The starting design is a minibinder of 89 residues, with four strands and a helix, set against a Retrotrans_gag domain-containing protein from Anopheles. The target sequence may represent just one domain.

Target: MGPELNNAFKFLVTPKQPEEIPYEDLRKTLENHFDRKKNKFVESVKFRNIVQQKGETIAQFVLRLKQGAAYCEYETFLDRMLIEQMLHGMEARDICDEIIAKNPSTFKEAFDIALALEATRNT

Starting design: SKFIIYIPDGGELNISREGSNILVRLLIEDGKIRVEVYDLSDTENLGVPKYEKIIDSPEKINEVVNLVMELLLKSKDVKEFVKLFIKSQ

The binder's first strand runs beside a target loop, with a backbone hydrogen bond from Ile5 to target Lys16. Its helix lies against target Tyr23, Leu26 and Leu30, while binder Leu46 reaches from a loop to target Ala59, Val62, Leu63 and Phe111. All structures here are predicted, and every verdict on binding is computed from them rather than measured. Each design introduces mutations into the baseline, the best binder so far.

The first design changes Tyr6 to Ile and Pro8 to Ser in the first strand, and Val65 to Leu in the helix. The bottom line is improved predicted binding, and this becomes the baseline. Ile6 adds target Gln53 and Glu56 to tyrosine's contact with Arg64, and the longer Leu65 reaches target Leu26 as well as Tyr23. Ser8 gives up packing on target Leu12 but supplies the backbone NH that proline lacks. The binder shifts and loses its bond to target Lys16, so credit is hard to assign.

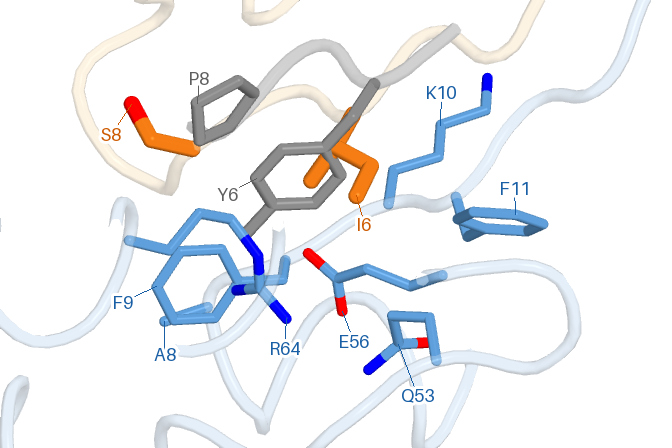
Tyr6 to Ile and Pro8 to Ser near target Phe9, Gln53, Glu56 and Arg64, with old side chains gray, new ones orange and target residues blue. Throughout, dashed lines are the polar contacts of just the one model drawn; the discussion ignores those that don't recur across predictions.

Near the binder's N-terminus, Phe3 changes to Glu. Here predicted binding rises, and the mutation is kept. The ring lay on target Ile21, whereas glutamate only grazes target Val13. The benefit may be indirect, since the strand rearranges: Ile6 moves onto target Leu26, and Ile7 onto target Gln53 and Glu56.

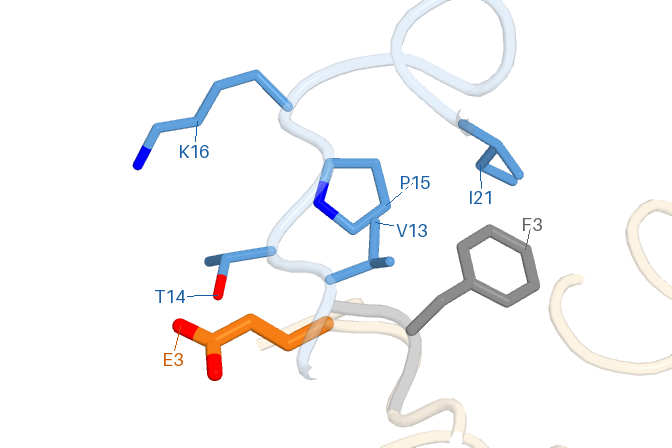
Phe3 to Glu beside target Val13, Lys16 and Ile21.

Next, Glu12 becomes Pro in a loop and Leu23 becomes Asn in the third strand. From what the model says, the pair likely enhances binding, and both join the baseline. Glutamate hardly reached target Leu30, but proline rests on target His33 and may stiffen the loop. Asn23 retains leucine's contact with target Leu63 while releasing Gln60.

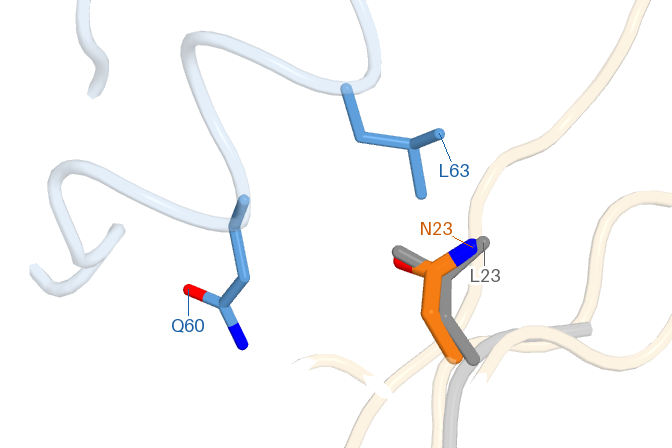
Leu23 to Asn beside target Gln60 and Leu63.

Leu26 to Ala and Leu27 to Met, in the third strand, come with Leu40 to Met in a loop. The predicted result is poorer binding, so the baseline stands. Binder positions 26 and 27 only brush target Leu30, before and after, and Met40 adds target Leu63 to Ala59 and Gln60. These contacts do not explain the decline.

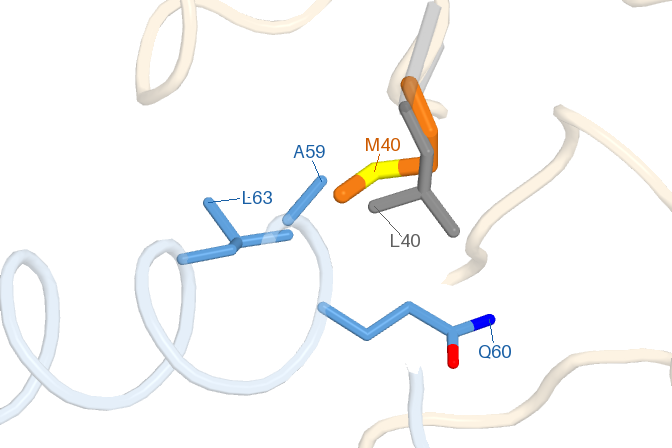
Leu40 to Met near target Ala59, Gln60 and Leu63.

Another design changes Ile7 to Thr, Ser16 to Gly in the second strand, and Asn62 to Asp in the helix. Here the mutations lower predicted binding and are dropped. Thr7 trades target Glu56 for Ala8, Gly16 cannot make serine's hydrogen bond to target Gln60, and binder Gly10 loses its backbone bond to target His33. A new salt bridge from Asp62 to target Arg27 apparently fails to compensate.

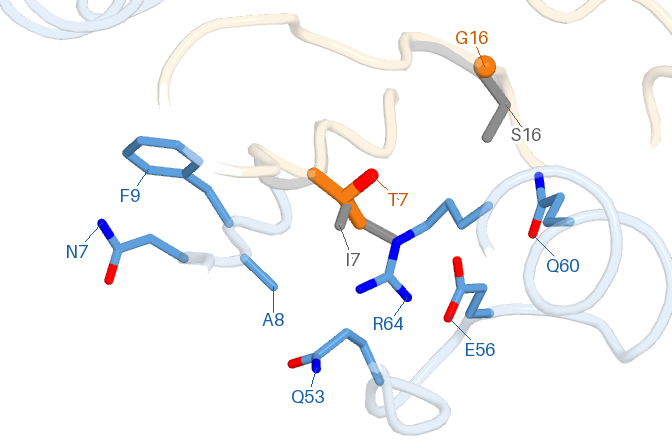
Ile7 to Thr and Ser16 to Gly near target Ala8, Gln53, Glu56, Gln60 and Arg64.

Glu29 to Lys and Tyr38 to Ser, in the third and fourth strands, accompany Leu40 to Phe. The model suggests greatly diminished binding, and none is retained. Ser38 loses tyrosine's packing on target Leu63, and the binder shifts, carrying Phe40 from target Ala59 and Gln60 to Leu63, Lys66 and Gln67. Lys29 gains a salt bridge to target Asp35, but the one between binder Asp9 and target Arg64 breaks.

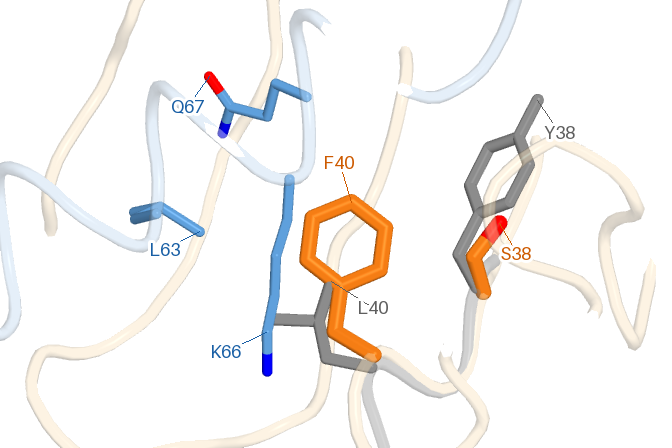
Leu40 to Phe and Tyr38 to Ser near target Leu63, Lys66 and Gln67, with the old binder laid onto the new pose.

Ile6 to Met is paired with Asn23 to Lys. The bottom line is far poorer predicted binding, and the baseline holds. Ile6 had rested on target Phe11 and Leu26, and Asn23 on target Leu63. A flexible chain and a positive charge may suit those greasy surfaces badly, but the model cannot place this binder reliably, so the cause is uncertain.

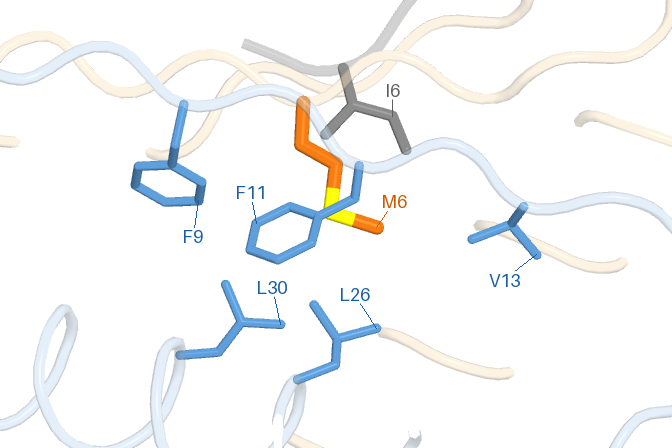
Ile6 to Met near target Phe11, Val13 and Leu26.

In the third strand, Asn23 becomes Tyr and Leu26 becomes Ile. Here predicted binding falls, and both are set aside. Tyr23 spans target Gln60 and Leu63, and Ile26 closes onto target Leu30, but binder Leu65 loses target Leu26. Added contact in one place may be paid for in another.

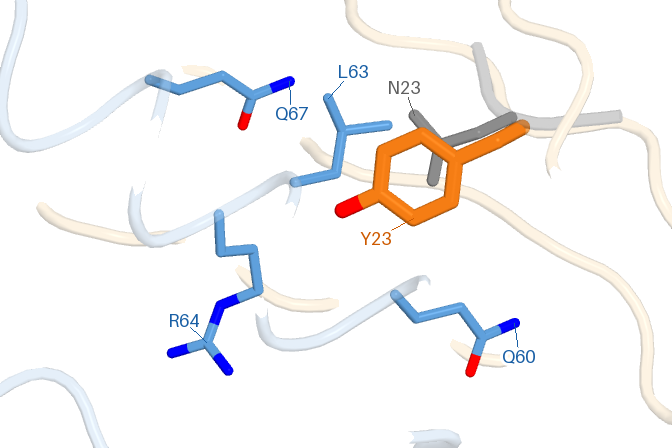
Asn23 to Tyr near target Gln60, Leu63 and Arg64.

Two loop mutations follow, Glu3 to Lys and Gly11 to Leu. According to the model, they likely diminish binding, so neither is kept. Glu3, lying on target Leu12 in the baseline, gives way to a lysine with no lasting contact. Where glycine scarcely met the target, Leu11 presses on its Thr29, Leu30 and His33. The binder moves and Ile4 loses its backbone bond to target Val13, perhaps because leucine needs too much room.

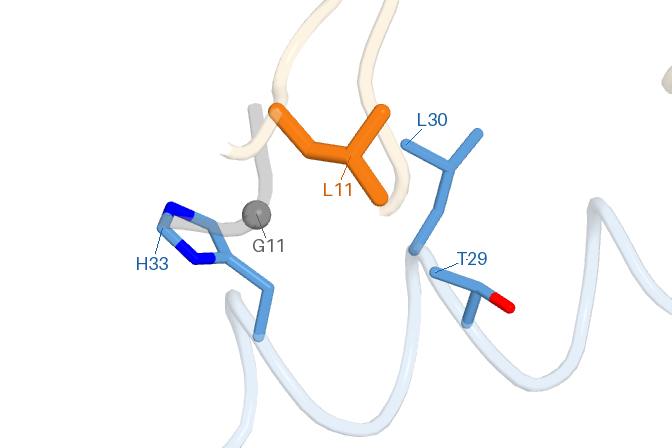
Gly11 to Leu beside target Thr29, Leu30 and His33.

Arg25 to Ala in the third strand, Leu46 to Ala in its loop and Ile61 to Thr in the helix all shorten side chains. The computed verdict is poorer binding, leaving the baseline unchanged. Ala46 abandons target Ala59, Val62, Leu63 and Phe111 for Lys66. Ala25 nearly loses target Gln67, and Thr61 keeps target Arg27 but not Leu30. Lost hydrophobic packing is a plausible cause.

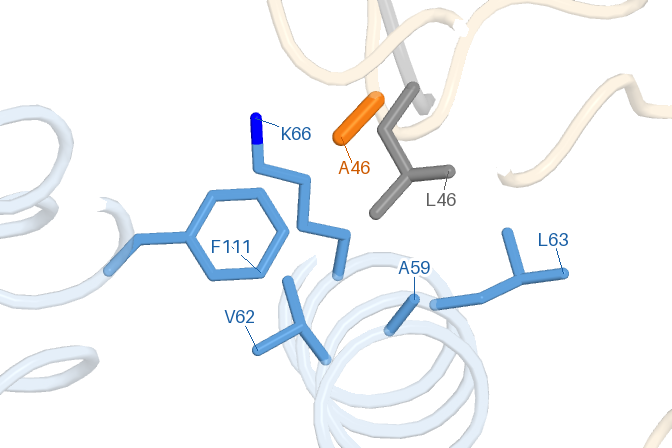
Leu46 to Ala near target Ala59, Val62, Leu63, Lys66 and Phe111.

In the first strand, Ile5 changes to Tyr and Ile6 to Ser. Here predicted binding stays about steady, and the baseline remains. Ser6 keeps only faint contact with target Phe11 and Leu26, while Tyr5 leaves target Lys10 to hydrogen bond with Gln60. Gain and loss may cancel.

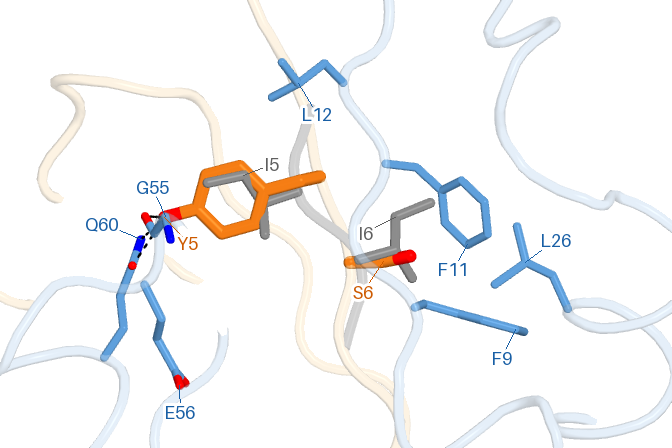
Ile5 to Tyr and Ile6 to Ser near target Phe11, Leu26 and Gln60.

Ile6 to Lys is combined with Arg25 to Trp. On the model's evidence, the pair likely weakens binding severely, and it is discarded. No dependable placement emerges. Lysine puts a charge where isoleucine met target Phe11 and Leu26, and tryptophan puts a rigid ring where arginine lay along target Gln67; either could be responsible.

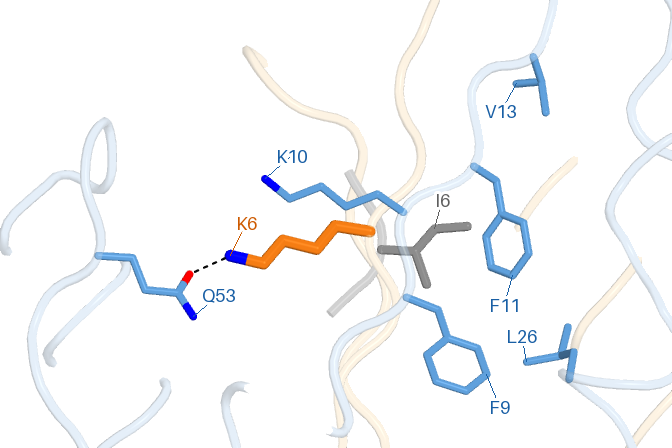
Ile6 to Lys near target Phe11, Val13 and Leu26.

Leu40 to Phe returns, now with Leu27 to Val and Asn62 to Gln. The bottom line is much poorer predicted binding, with no change of baseline. Val27 finds target Asp35 and Gln62 finds target Tyr23, but the binder shifts, again placing Phe40 on target Leu63, Lys66 and Gln67 and breaking the salt bridge to target Arg64. The same displacement with different companions points toward the phenylalanine.

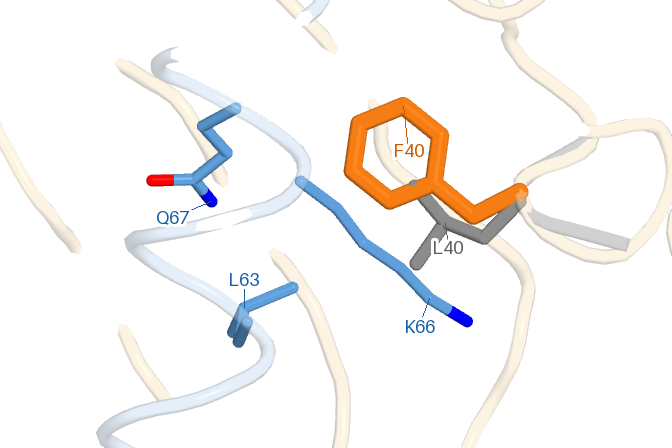
Leu40 to Phe near target Leu63, Lys66 and Gln67, with the old binder laid onto the new pose.

Gly11 becomes Asp and Asn23 becomes Phe. Here predicted binding drops sharply, and both are left behind. Asp11 forms salt bridges to target Lys38 and Lys46, though close to the like charge of target Glu43, and Phe23 covers target Gln60 and Leu63. Binder Ile4 and Asn14 lose their hydrogen bonds to target Val13 and Gln67. As with leucine, a side chain at position 11 may unsettle the adjoining strand.

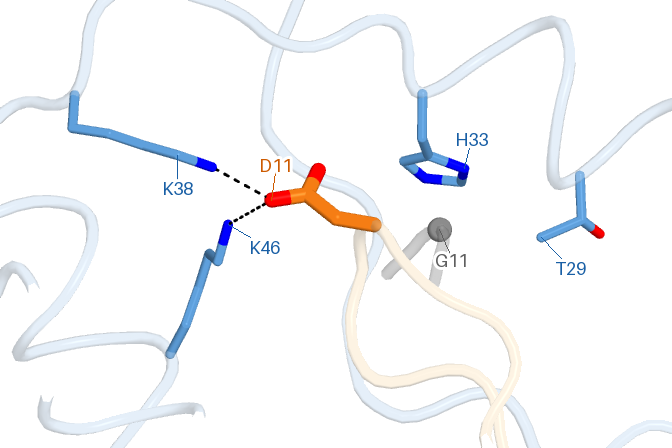
Gly11 to Asp with target Thr29, His33, Lys38 and Lys46.

Ile6 to Leu comes with Leu13 to Ala in the second strand and Ser20 to Phe in a loop. The model indicates greatly diminished binding, so the baseline stays. The binder's position is too uncertain to read contacts. Alanine would remove Leu13's packing on target Leu26 and Leu30, leucine would reshape the contact with target Phe11, and phenylalanine would add bulk where serine skimmed target Gln60.

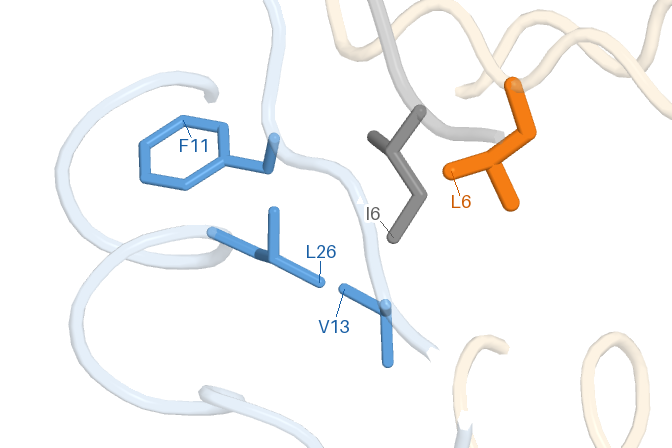
Ile6 to Leu near target Phe11, Val13 and Leu26, with the variant laid onto the earlier design's pose.

Three strands change together with Ile7 to Gln, Ser16 to Leu and Tyr38 to Trp. The predicted result is far poorer binding, and none carries forward. Ile7 had packed on target Gln53, Glu56 and Arg64, Ser16 had bonded to target Gln60, and Tyr38 had covered target Leu63. Without a trustworthy model of the new complex, the loss cannot be traced.

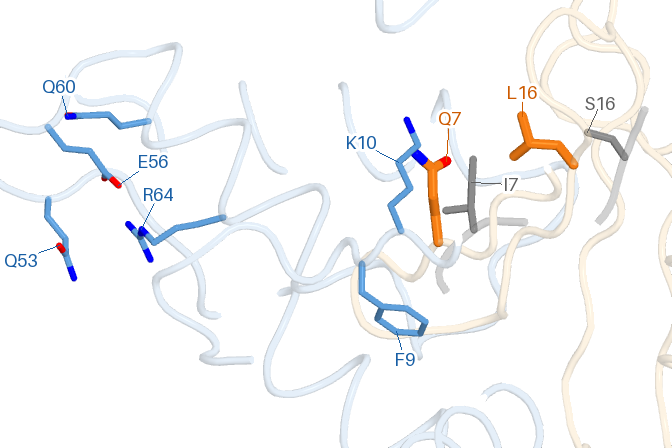
Ile7 to Gln and Ser16 to Leu near target Gln53, Glu56, Gln60 and Arg64.

Ser16 to Tyr joins Leu26 to Ile and Ile61 to Val. Here computed binding is essentially level, and the baseline is retained. Tyr16 replaces the hydrogen bond to target Gln60 with packing, so that bond seems dispensable. Val61 lets go of target Leu30 as Ile26 takes it up, which may even the balance.

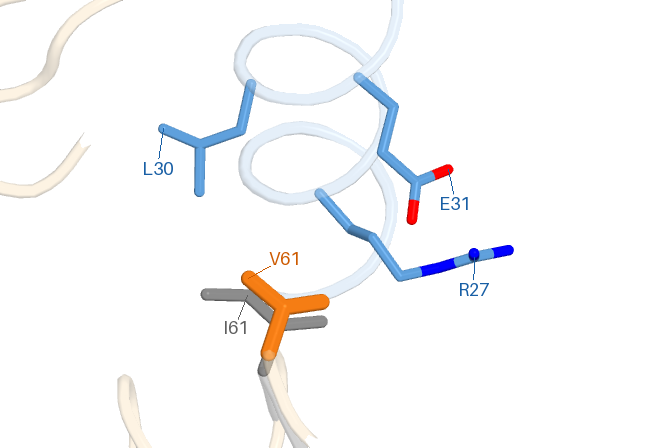
Ile61 to Val beside target Arg27, Leu30 and Glu31.

Asp9 changes to Pro in the first strand, and Glu29 to Leu in the third. From what the model says, this likely diminishes binding, and neither is adopted. Pro9 rests on target Gln53 but cannot form aspartate's salt bridge to target Arg64. Binder position 29 makes no consistent contact either way, so the proline is the likelier cause.

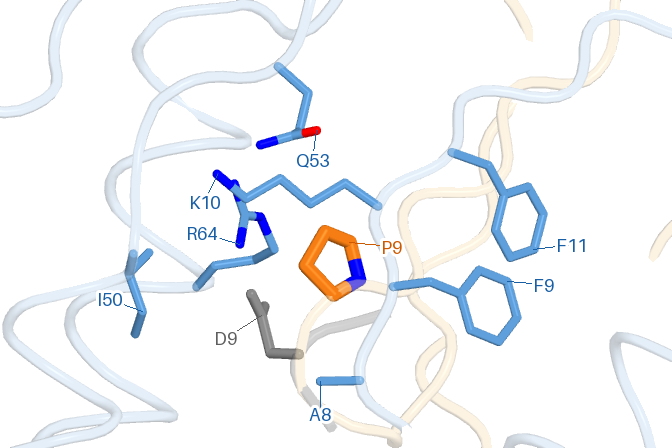
Asp9 to Pro near target Ile50, Gln53 and Arg64.

Ile4 to Phe in the first strand is paired with Ile28 to Phe in the third. The bottom line is improved predicted binding, and this becomes the baseline. Phe4 packs on target Pro15 and Ile21, and its backbone bond moves from target Val13 to Pro15, while binder Ile6 now bonds to Val13. Phe28 adds target Phe34 to Leu30 and Glu31. Both rings find nonpolar partners, and either may contribute.

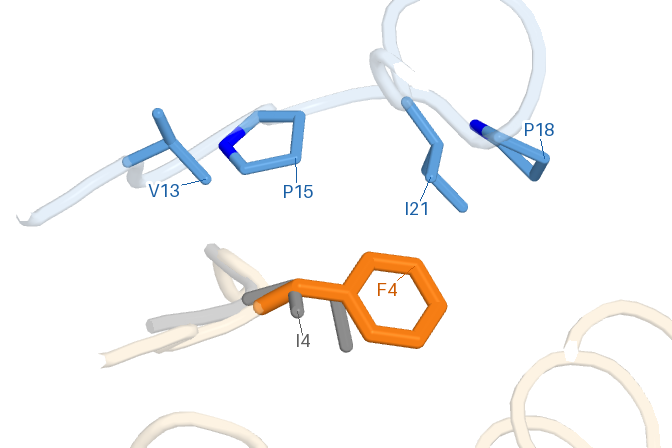
Ile4 to Phe near target Val13, Pro15, Pro18 and Ile21.

This design is the best overall, with a confidently modelled interface and far better predicted binding than the start. It carries Glu3, Phe4, Ile6, Ser8, Pro12, Asn23, Phe28 and Leu65.

Final design: SKEFIIISDGGPLNISREGSNINVRLLFEDGKIRVEVYDLSDTENLGVPKYEKIIDSPEKINEVLNLVMELLLKSKDVKEFVKLFIKSQ

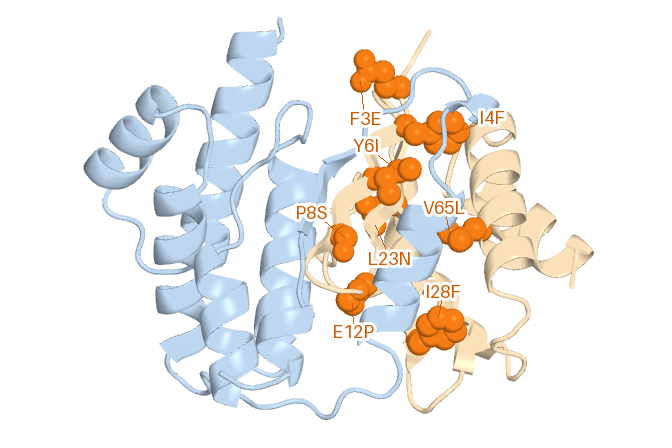
The final complex, with the target pale blue, the binder pale orange and side chains that differ from the start as orange spheres.

For this target, the predictions favor a binder strand that pairs backbone to backbone, with binder Phe4, Ile6, Ser8 and Gly10 meeting target Pro15, Val13, Phe11 and Phe9. They favor hydrophobic side chains over the target's Leu26, Leu30 and Phe34 surface, supplied by binder Ile6, Leu13, Phe28, Ile61 and Leu65. The target's other patch, around Ala59, Leu63 and Phe111, suits binder Tyr38, Leu40 and Leu46. Polar support comes from binder Asp9, whose charge complements target Arg64, and from binder Asn14 and Asn66, which bond to target Gln67 and Tyr23.

Elsewhere on the binder, the predictions favor glutamate over phenylalanine at position 3, glycine at 11 and compact asparagine at 23. They argue against phenylalanine at 40, proline at 9, shortening Leu46, and methionine, lysine or leucine at 6, although serine there is tolerated alongside Tyr5. Most of these preferences rest on combined mutations and remain inferences. Across them, new contacts seldom pay when they come at the cost of the strand pairing or the salt bridge to target Arg64.